# Nanobody mutations at the surface of the PanD regulatory factor

Target, the bacterial PanD regulatory factor: MDITIVQAKPVDAEDILLLQQMAYQSEALLYQDDSIPALQQTLESLRAQFTNTLLLKASLAEGRIVGSVRGHVVGNTCHVGRLIVHPNFQRRGIGSDLLNALERQFPDITRFELFTGHKSAGNLRLYRRHGYQEYRREPIHAGLTMIYLEKHQTRT

Starting nanobody: QVQLVESGGGSVQAGGSLRLSCAASGYIPSTYYMAWFRQAPGKGDERVAVITSDGDKKNYADSVKGRFTISQDNAKNTVYLQMNSLKPEDTALYYCASADDFGAFWRFDNWGQGTQVTVSS

Here is the predicted structure of the unmutated complex.
């Protein structure tokens, strides 16, 4: 299976949003919350986000988008978010490849930061495998503790 | 970063109405969520309403559904909370917060100082 990872453009926004809505169904079920912000993003919001956020897309040979990740820089930190893989294409290294590709886009950044929920075991395992370490927990309510992870790197 | 300033709080009798304002200034991200929270005496924080920066999506806590309306005026970088049919249990410090439209879950990184609402019976 040939996967191509490149920067997404605003014309990709609708396809990425549909993928996002599909990919976060399992997260919504896991936390019993279909109002999570990843399911509430509008097309207009996503289009606007390209202005100061780098989005990557993972595409099949025929052009179908099956994965995405995004990063935005504040100071010396790149915030990584919305790492998504189509449910039928999971467990094939696409999430790992997207995360690696995103980090390579920011060689001058000294810190990457992200967060996920405490029940998101697959995400936590992926981030830890890539050298992310938990630096903070925040109880939100009985069903959700936020786990904040960071990775430091030396500038090149 | 974004600075948030609330106004419009005060005292009102049960059944009355108030309109709160949250003015945003400083660095304003191109995409974000704005929310109203409240903290009643001796209670934890409750998120009462959320709006996307484009105004297209709104969510409410069950305790305020049908009585409170969140809205925005992007020309003024201001978000409003219209509170109708107020009850004594709505008495709280009301404050706004912002979160990036970015992660899977809500991360509210910027907070206002709050405005007091007191509803007498």
């Amino acid at each position: 299976m040939d996967i191509t990872i490149v920067q997404a453009k605003p014309v990709d926004a609708e396809d990425i949003l549909l993928l996002q809505q599909m990919a976060y169904q399992s997260e919504a079920l896991l936390y019993q919350d279909d109002s999570i912000p990843a399911l509430q993003q509008t097309l207009e919001s996503l289009r606007a986000q390209f202005t100061n956020t780098l989005l990557l897309k993972a595409s099949l040979a025929e052009g179908r988008i099956v994965g995405s990740v995004r990063g935005h820089v504040v100071g010396n930190t790149c915030h990584v978010g919305r790492l998504i893989v189509h449910p039928n294409f999971q467990r094939r290294g696409i999430g790992s490849d997207l995360l690696n590709a995103l980090e390579r886009q920011f060689p001058d950044i000294t810190r990457f930061e992200l967060f996920t929920g405490h029940k998101s075991a697959g995400n936590l395992r992926l981030y830890r495998r890539h050298g992310y370490q938990e630096y903070r927990r925040e109880p939100i309510h009985a069903g959700l503790t936020m786990i904040y992870l960071e990775k430091h790197q030396t500038r090149t | 970063q974004v600075q948030l300033v609330e106004s419009g709080g005060g005292s009102v009798q049960a059944g009355g109405s108030l309109r709160l304002s949250c003015a945003a200034s400083g660095y304003i991200p191109s995409t974000y969520y704005m929310a109203w929270f409240r903290q009643a005496p001796g209670k934890g924080d409750e998120r009462v309403a959320v709006i996307t920066s484009d105004g297209d999506k709104k969510n409410y806590a069950d305790s305020v559904k049908g009585r409170f309306t969140i809205s925005q005026d992007n020309a003024k970088n201001t978000v409003y909370l219209q509170m109708n049919s107020l009850k004594p249990e709505d008495t709280a410090l009301y404050y706004c917060a912002s979160a990036d439209d970015f992660g899977a879950f809500w991360r509210f990184d910027n907070w206002g100082q709050g405005t007091q609402v007191t509803v007498s019976s």

The site combines target strands carrying R70, H72, F115 and Y148, the nearby loop residue R82, and a helix-and-loop stretch from Y24 to Q49. The nanobody's CDR3 loop makes most of the starting contacts. Every structure and change in binding here is a prediction, not a measurement. Mutations are always in the nanobody, and numbering runs sequentially along each chain.

## F102L/G103D/R107F

In CDR3, F102 rests against target R70–H72 and H79–G81, the G103 backbone hydrogen-bonds to target R82, and R107 forms a salt bridge with target E113. The mutant is predicted to be very damaging. No reliable complex emerges, possibly because both aromatic packing and a charge pair are removed.

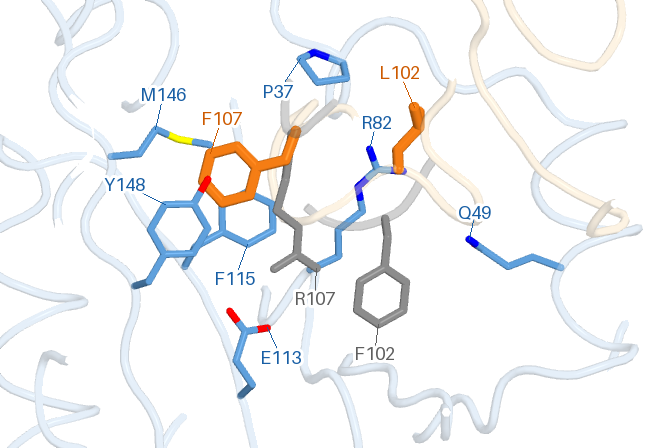
F102L and R107F overlaid on the earlier pose, with old side chains gray, new ones orange and target residues, including R82, E113 and F115, blue. The close-ups each come from a single predicted structure, whose polar contacts are dashed; the description keeps to bonds found in a majority of the models.

## D101S/W106F/R107L

Also in CDR3, D101 pairs with target R82, W106 touches target P37, and R107 meets target E113, F115 and Y148. Predicted binding is greatly reduced, with no convincing pose. Removing two salt bridges together is a plausible cause.

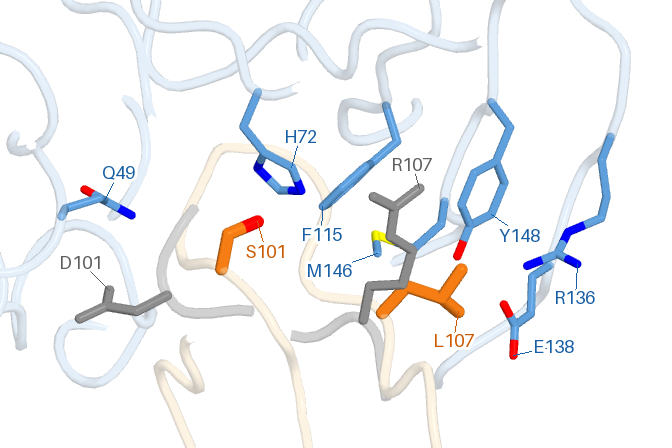
D101S and R107L overlaid on the earlier pose, near target Q49, F115 and Y148.

## T52N/G55T/F105L

T52 and G55 in CDR2 make no steady contact, while F105 in CDR3 lies among target residues including E27, Y31, I36 and M146. The result is a large predicted gain, and this becomes the best design so far.

N52 hydrogen-bonds to target Q40, T55 grazes the surface, and L105 keeps part of the old packing. Framework R47 gains a salt bridge with target D33, and A104 a backbone hydrogen bond with target A38, although CDR1 loses contacts. The smaller leucine may let the nanobody settle differently, but the mutations' contributions cannot be separated.

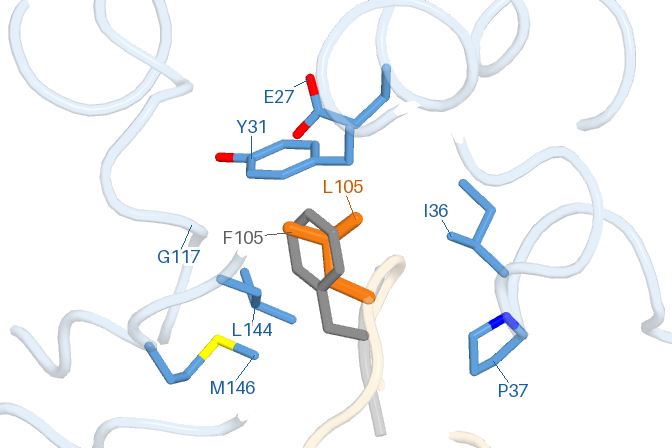
F105L among target E27, Y31, I36 and L144.

## Y33N/A104Y/R107P

Y33 in CDR1 covers target P37 and Q40. In CDR3, A104 meets target Y24 and A38, and R107 lies along target F115 and Y148. The calculation strongly disfavors the mutant and finds no dependable pose. Tyrosine may crowd the alanine's space, and proline may distort the loop.

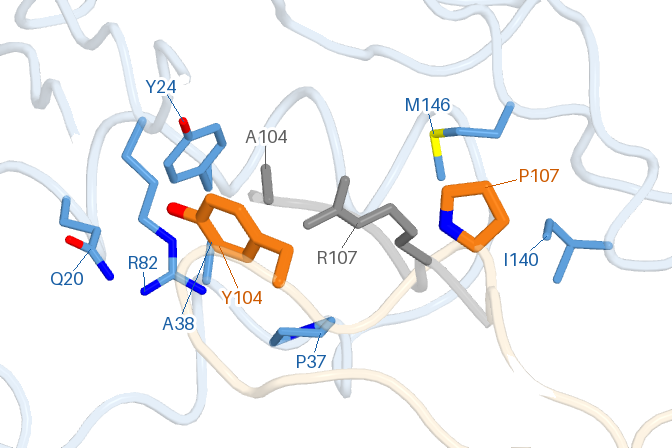
A104Y and R107P overlaid on the earlier pose, near target Y24, A38 and M146.

## W106P/F108Y

In CDR3, W106 hydrogen-bonds to target D33 and covers target S35–P37, while F108 touches target I140. Predicted binding is improved, and both mutations are carried forward.

P106 sits against target P37 and L144, and Y108 still meets target I140. Nanobody R47 and N59 gain hydrogen bonds to target S35 and D34, respectively. A compact proline may stiffen CDR3 and give these residues access to the target loop.

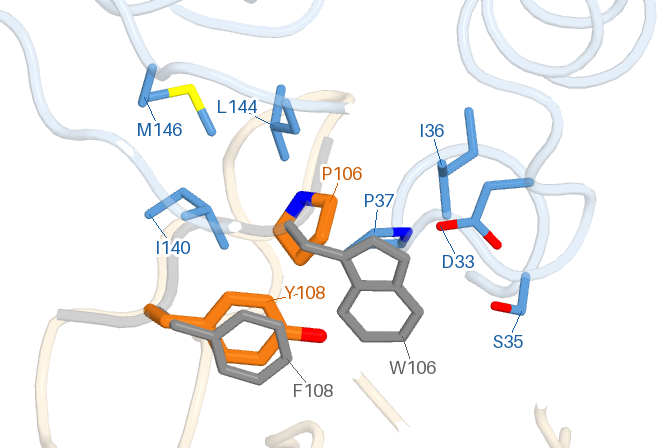
W106P and F108Y beside target P37, I140 and L144.

## Y33N/S53P/P106W

Y33 contacts target P37 and Q40, S53 in CDR2 has no steady partner, and P106 contacts target P37 and L144. A large predicted loss follows, without a credible complex. Altering two residues that surround target P37 may be responsible.

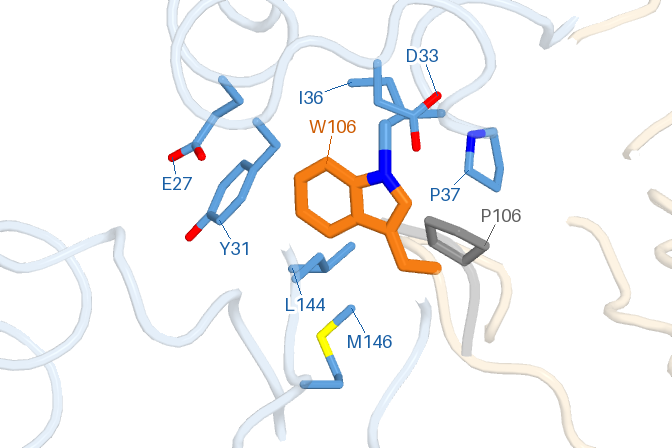
P106W near target D33, I36, P37 and L144.

## N59S/F102L/L105I

N59 in CDR2 hydrogen-bonds to target D34, F102 covers the strands around target H72, and L105 touches target E27 and Y31. The mutant is expected to be a much weaker binder. It cannot be placed reliably, perhaps because leucine, though hydrophobic, lacks the flat face that F102 offers the strands.

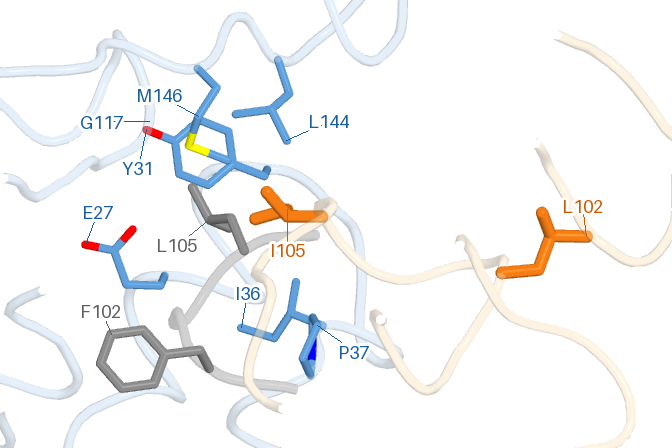
L105I and F102L, with target E27, Y31, I36 and M146.

## T31V/K57Y/D109L

T31 in CDR1 only brushes target S45, K57 in CDR2 just reaches target Q40, and D109 in CDR3 has no steady contact. The combination is predicted to be advantageous and becomes the best design so far.

Y57 lies against target S35 and Q40, whereas V31 and L109 add no contacts. The broad tyrosine ring is therefore the likeliest contributor, although it is not tested alone.

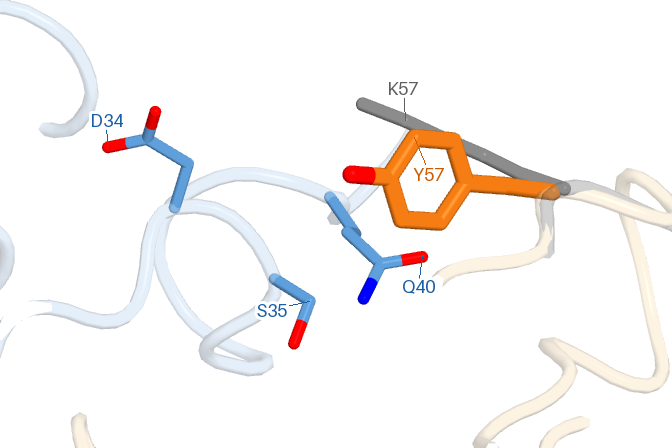
K57Y beside target D34, S35 and Q40.

## N52H/G103L

N52 hydrogen-bonds to target Q40, and the G103 backbone to target R82. Predicted binding falls sharply, leaving no trustworthy pose. Both replacements are bulkier, and either could disturb a close polar contact.

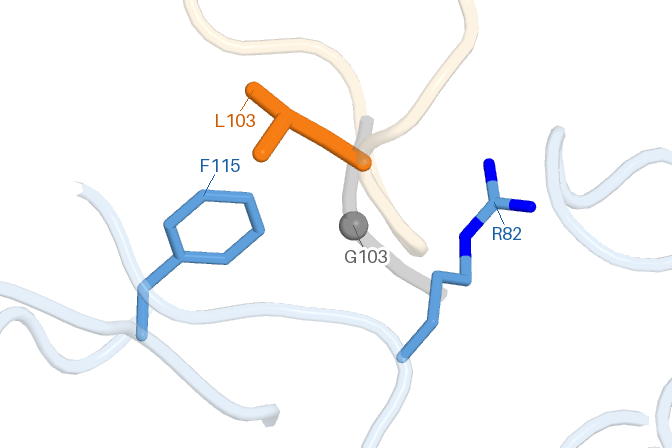
G103L near target R82 and F115.

## D101E/G103E/Y108K

D101 engages target S45, Q49 and R82, G103 also bonds to target R82, and Y108 rests on target I140. The calculation finds these mutations highly damaging and yields no reliable complex. Acidic groups near target R82 are apparently not enough, and lysine may be a poor partner for hydrophobic target I140.

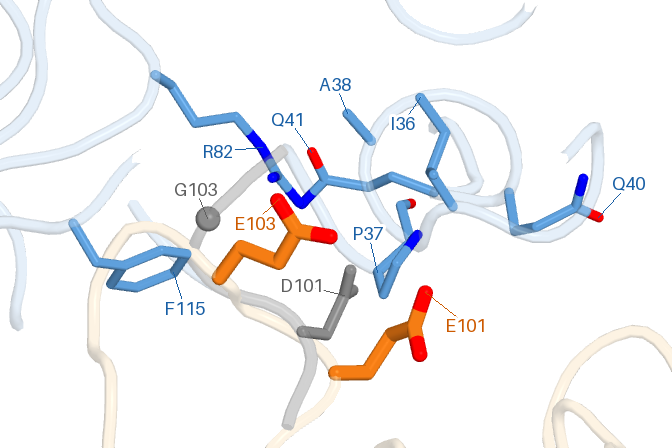
D101E and G103E near target Q41, R82 and F115.

## G103Q/P106Y

G103 meets target R82 through its backbone, and P106 touches target P37 and L144. The predicted loss is large.

Q103 keeps the backbone bond and reaches target V80 and F115, while Y106 hydrogen-bonds to target S35. However, D101 loses its salt bridge with target R82. The larger side chains may gain their contacts by shifting the loop out of a better position.

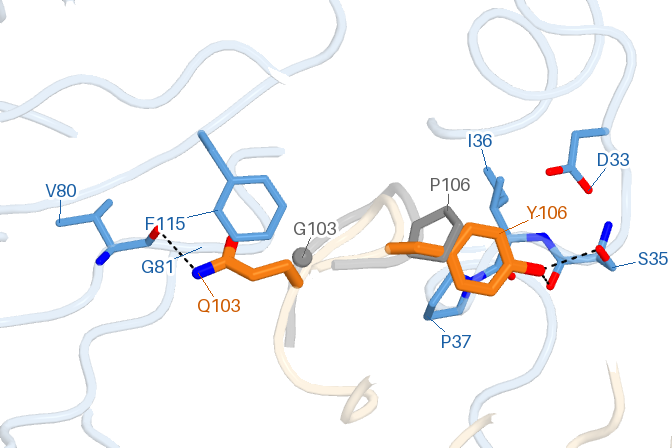
P106Y and G103Q with target S35, P37, V80 and F115.

## Y57E/D101G

Y57 leans on target S35 and Q40, and the D101 side chain engages target S45 and R82. Predicted binding is reduced. E57 hardly reaches target Q40, and G101 offers only a backbone bond to target R82. Lost ring packing and lost charge pairing could both contribute.

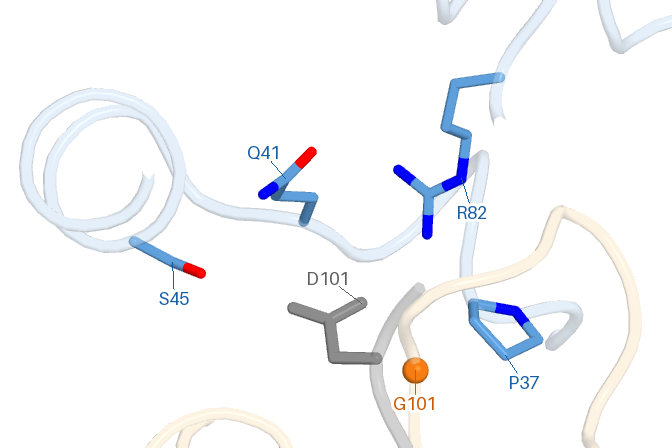
D101G near target Q41, S45 and R82.

## V31I/D54E/D101P

V31 skims target S45, D54 in CDR2 skims target T42, and D101 pairs with target R82. The calculation disfavors this mutant.

I31 stays marginal, and E54 gains a hydrogen bond to target T42. P101 cannot form the salt bridge, however, and N52 loses its bond to target Q40. These losses probably outweigh the new contact.

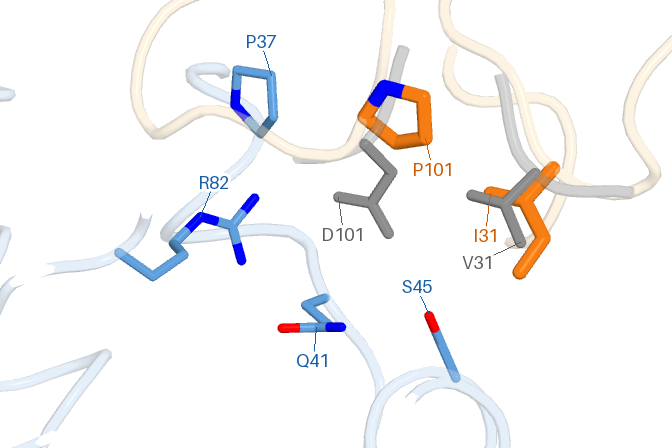
D101P and V31I near target Q41, S45 and R82.

## D100E/F102Q/G103I

In CDR3, D100 lightly touches target P37, F102 covers the target strands, and G103 bonds to target R82. A much weaker binder is expected, and no convincing pose is found. Replacing the ring with a polar amide, next to a newly branched residue, plausibly spoils the fit.

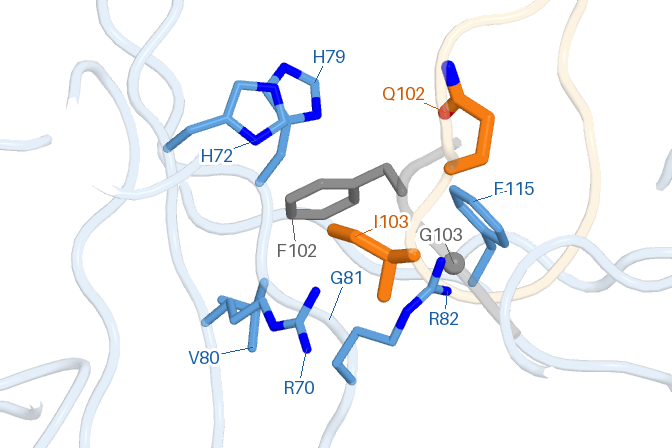
F102Q and G103I with target R70, H72, H79 and R82.

## V31T/P106W

Both mutations restore starting residues, replacing V31 at the fringe of target S45 and P106 against target P37 and L144. The pair is predicted to be strongly damaging.

T31 has no steady contact. W106 covers target S35–P37, but Y33 loses its packing and N52 its bond to target Q40. This suggests that the bulky tryptophan displaces neighboring loops from the target.

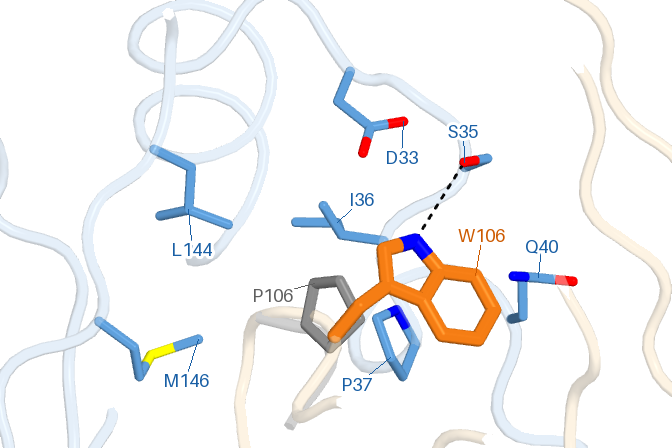
P106W beside target S35, I36, P37 and Q40.

## D101W/A104D/P106Y

D101 pairs with target R82, A104 meets target Y24 and A38, and P106 touches target P37 and L144. Predicted binding is greatly reduced.

W101 lies on target P37, Q40 and Q41, D104 hydrogen-bonds to target Y24, and Y106 contacts the target's D33 loop extensively. The salt bridge to target R82 and the R47 bond to target S35 disappear, and the added bulk apparently does not compensate.

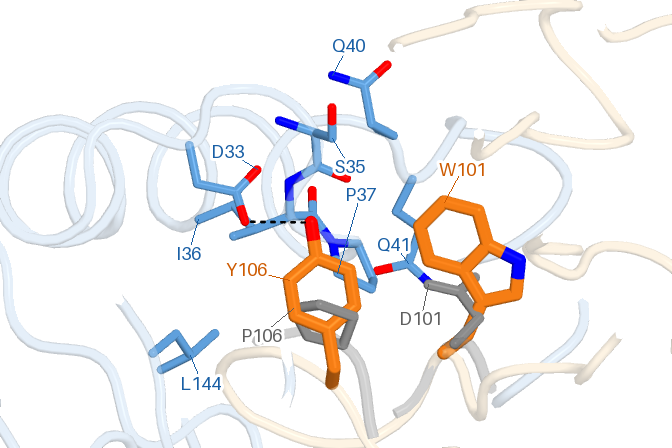
P106Y and D101W with target D33, S35, P37 and Q41.

## The design carrying T31V/T52N/G55T/K57Y/F105L/W106P/F108Y/D109L

The best design overall has a confidently modelled interface and a large predicted gain over the start.

Final sequence: QVQLVESGGGSVQAGGSLRLSCAASGYIPSVYYMAWFRQAPGKGDERVAVINSDTDYKNYADSVKGRFTISQDNAKNTVYLQMNSLKPEDTALYYCASADDFGALPRYLNWGQGTQVTVSS

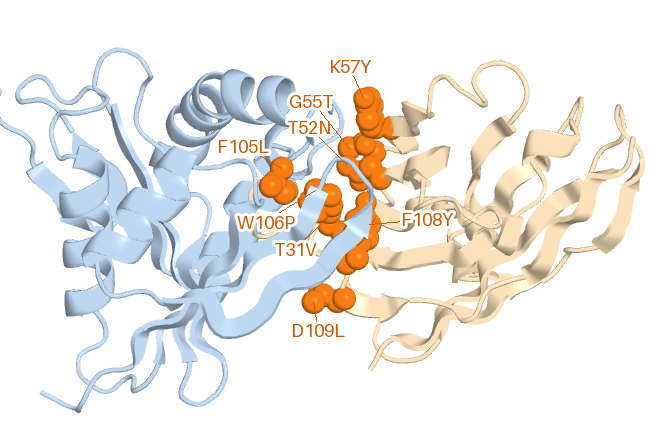
The final complex, with the target pale blue, the nanobody pale orange and mutated side chains as orange spheres.

The predictions favor a CDR3 built around target R82 and the adjoining strands: aspartate at 101 for the salt bridge, phenylalanine at 102 for flat packing, and small G103 and A104 for backbone hydrogen bonds. They also favor keeping R107 along target F115 and Y148, with leucine at 105, compact proline at 106 and an aromatic ring at 108 against target I140.

Along target D33–Q40, the favored partners are tyrosines at nanobody positions 33 and 57, a hydrogen-bonding asparagine at 52, and framework R47 opposite target D33.

The calculation disfavors mutants that replace D101, F102 or R107, enlarge positions 103 or 104, or return a large aromatic to 106, even when new contacts appear. Because every mutant combines changes, these preferences for individual positions remain inferences.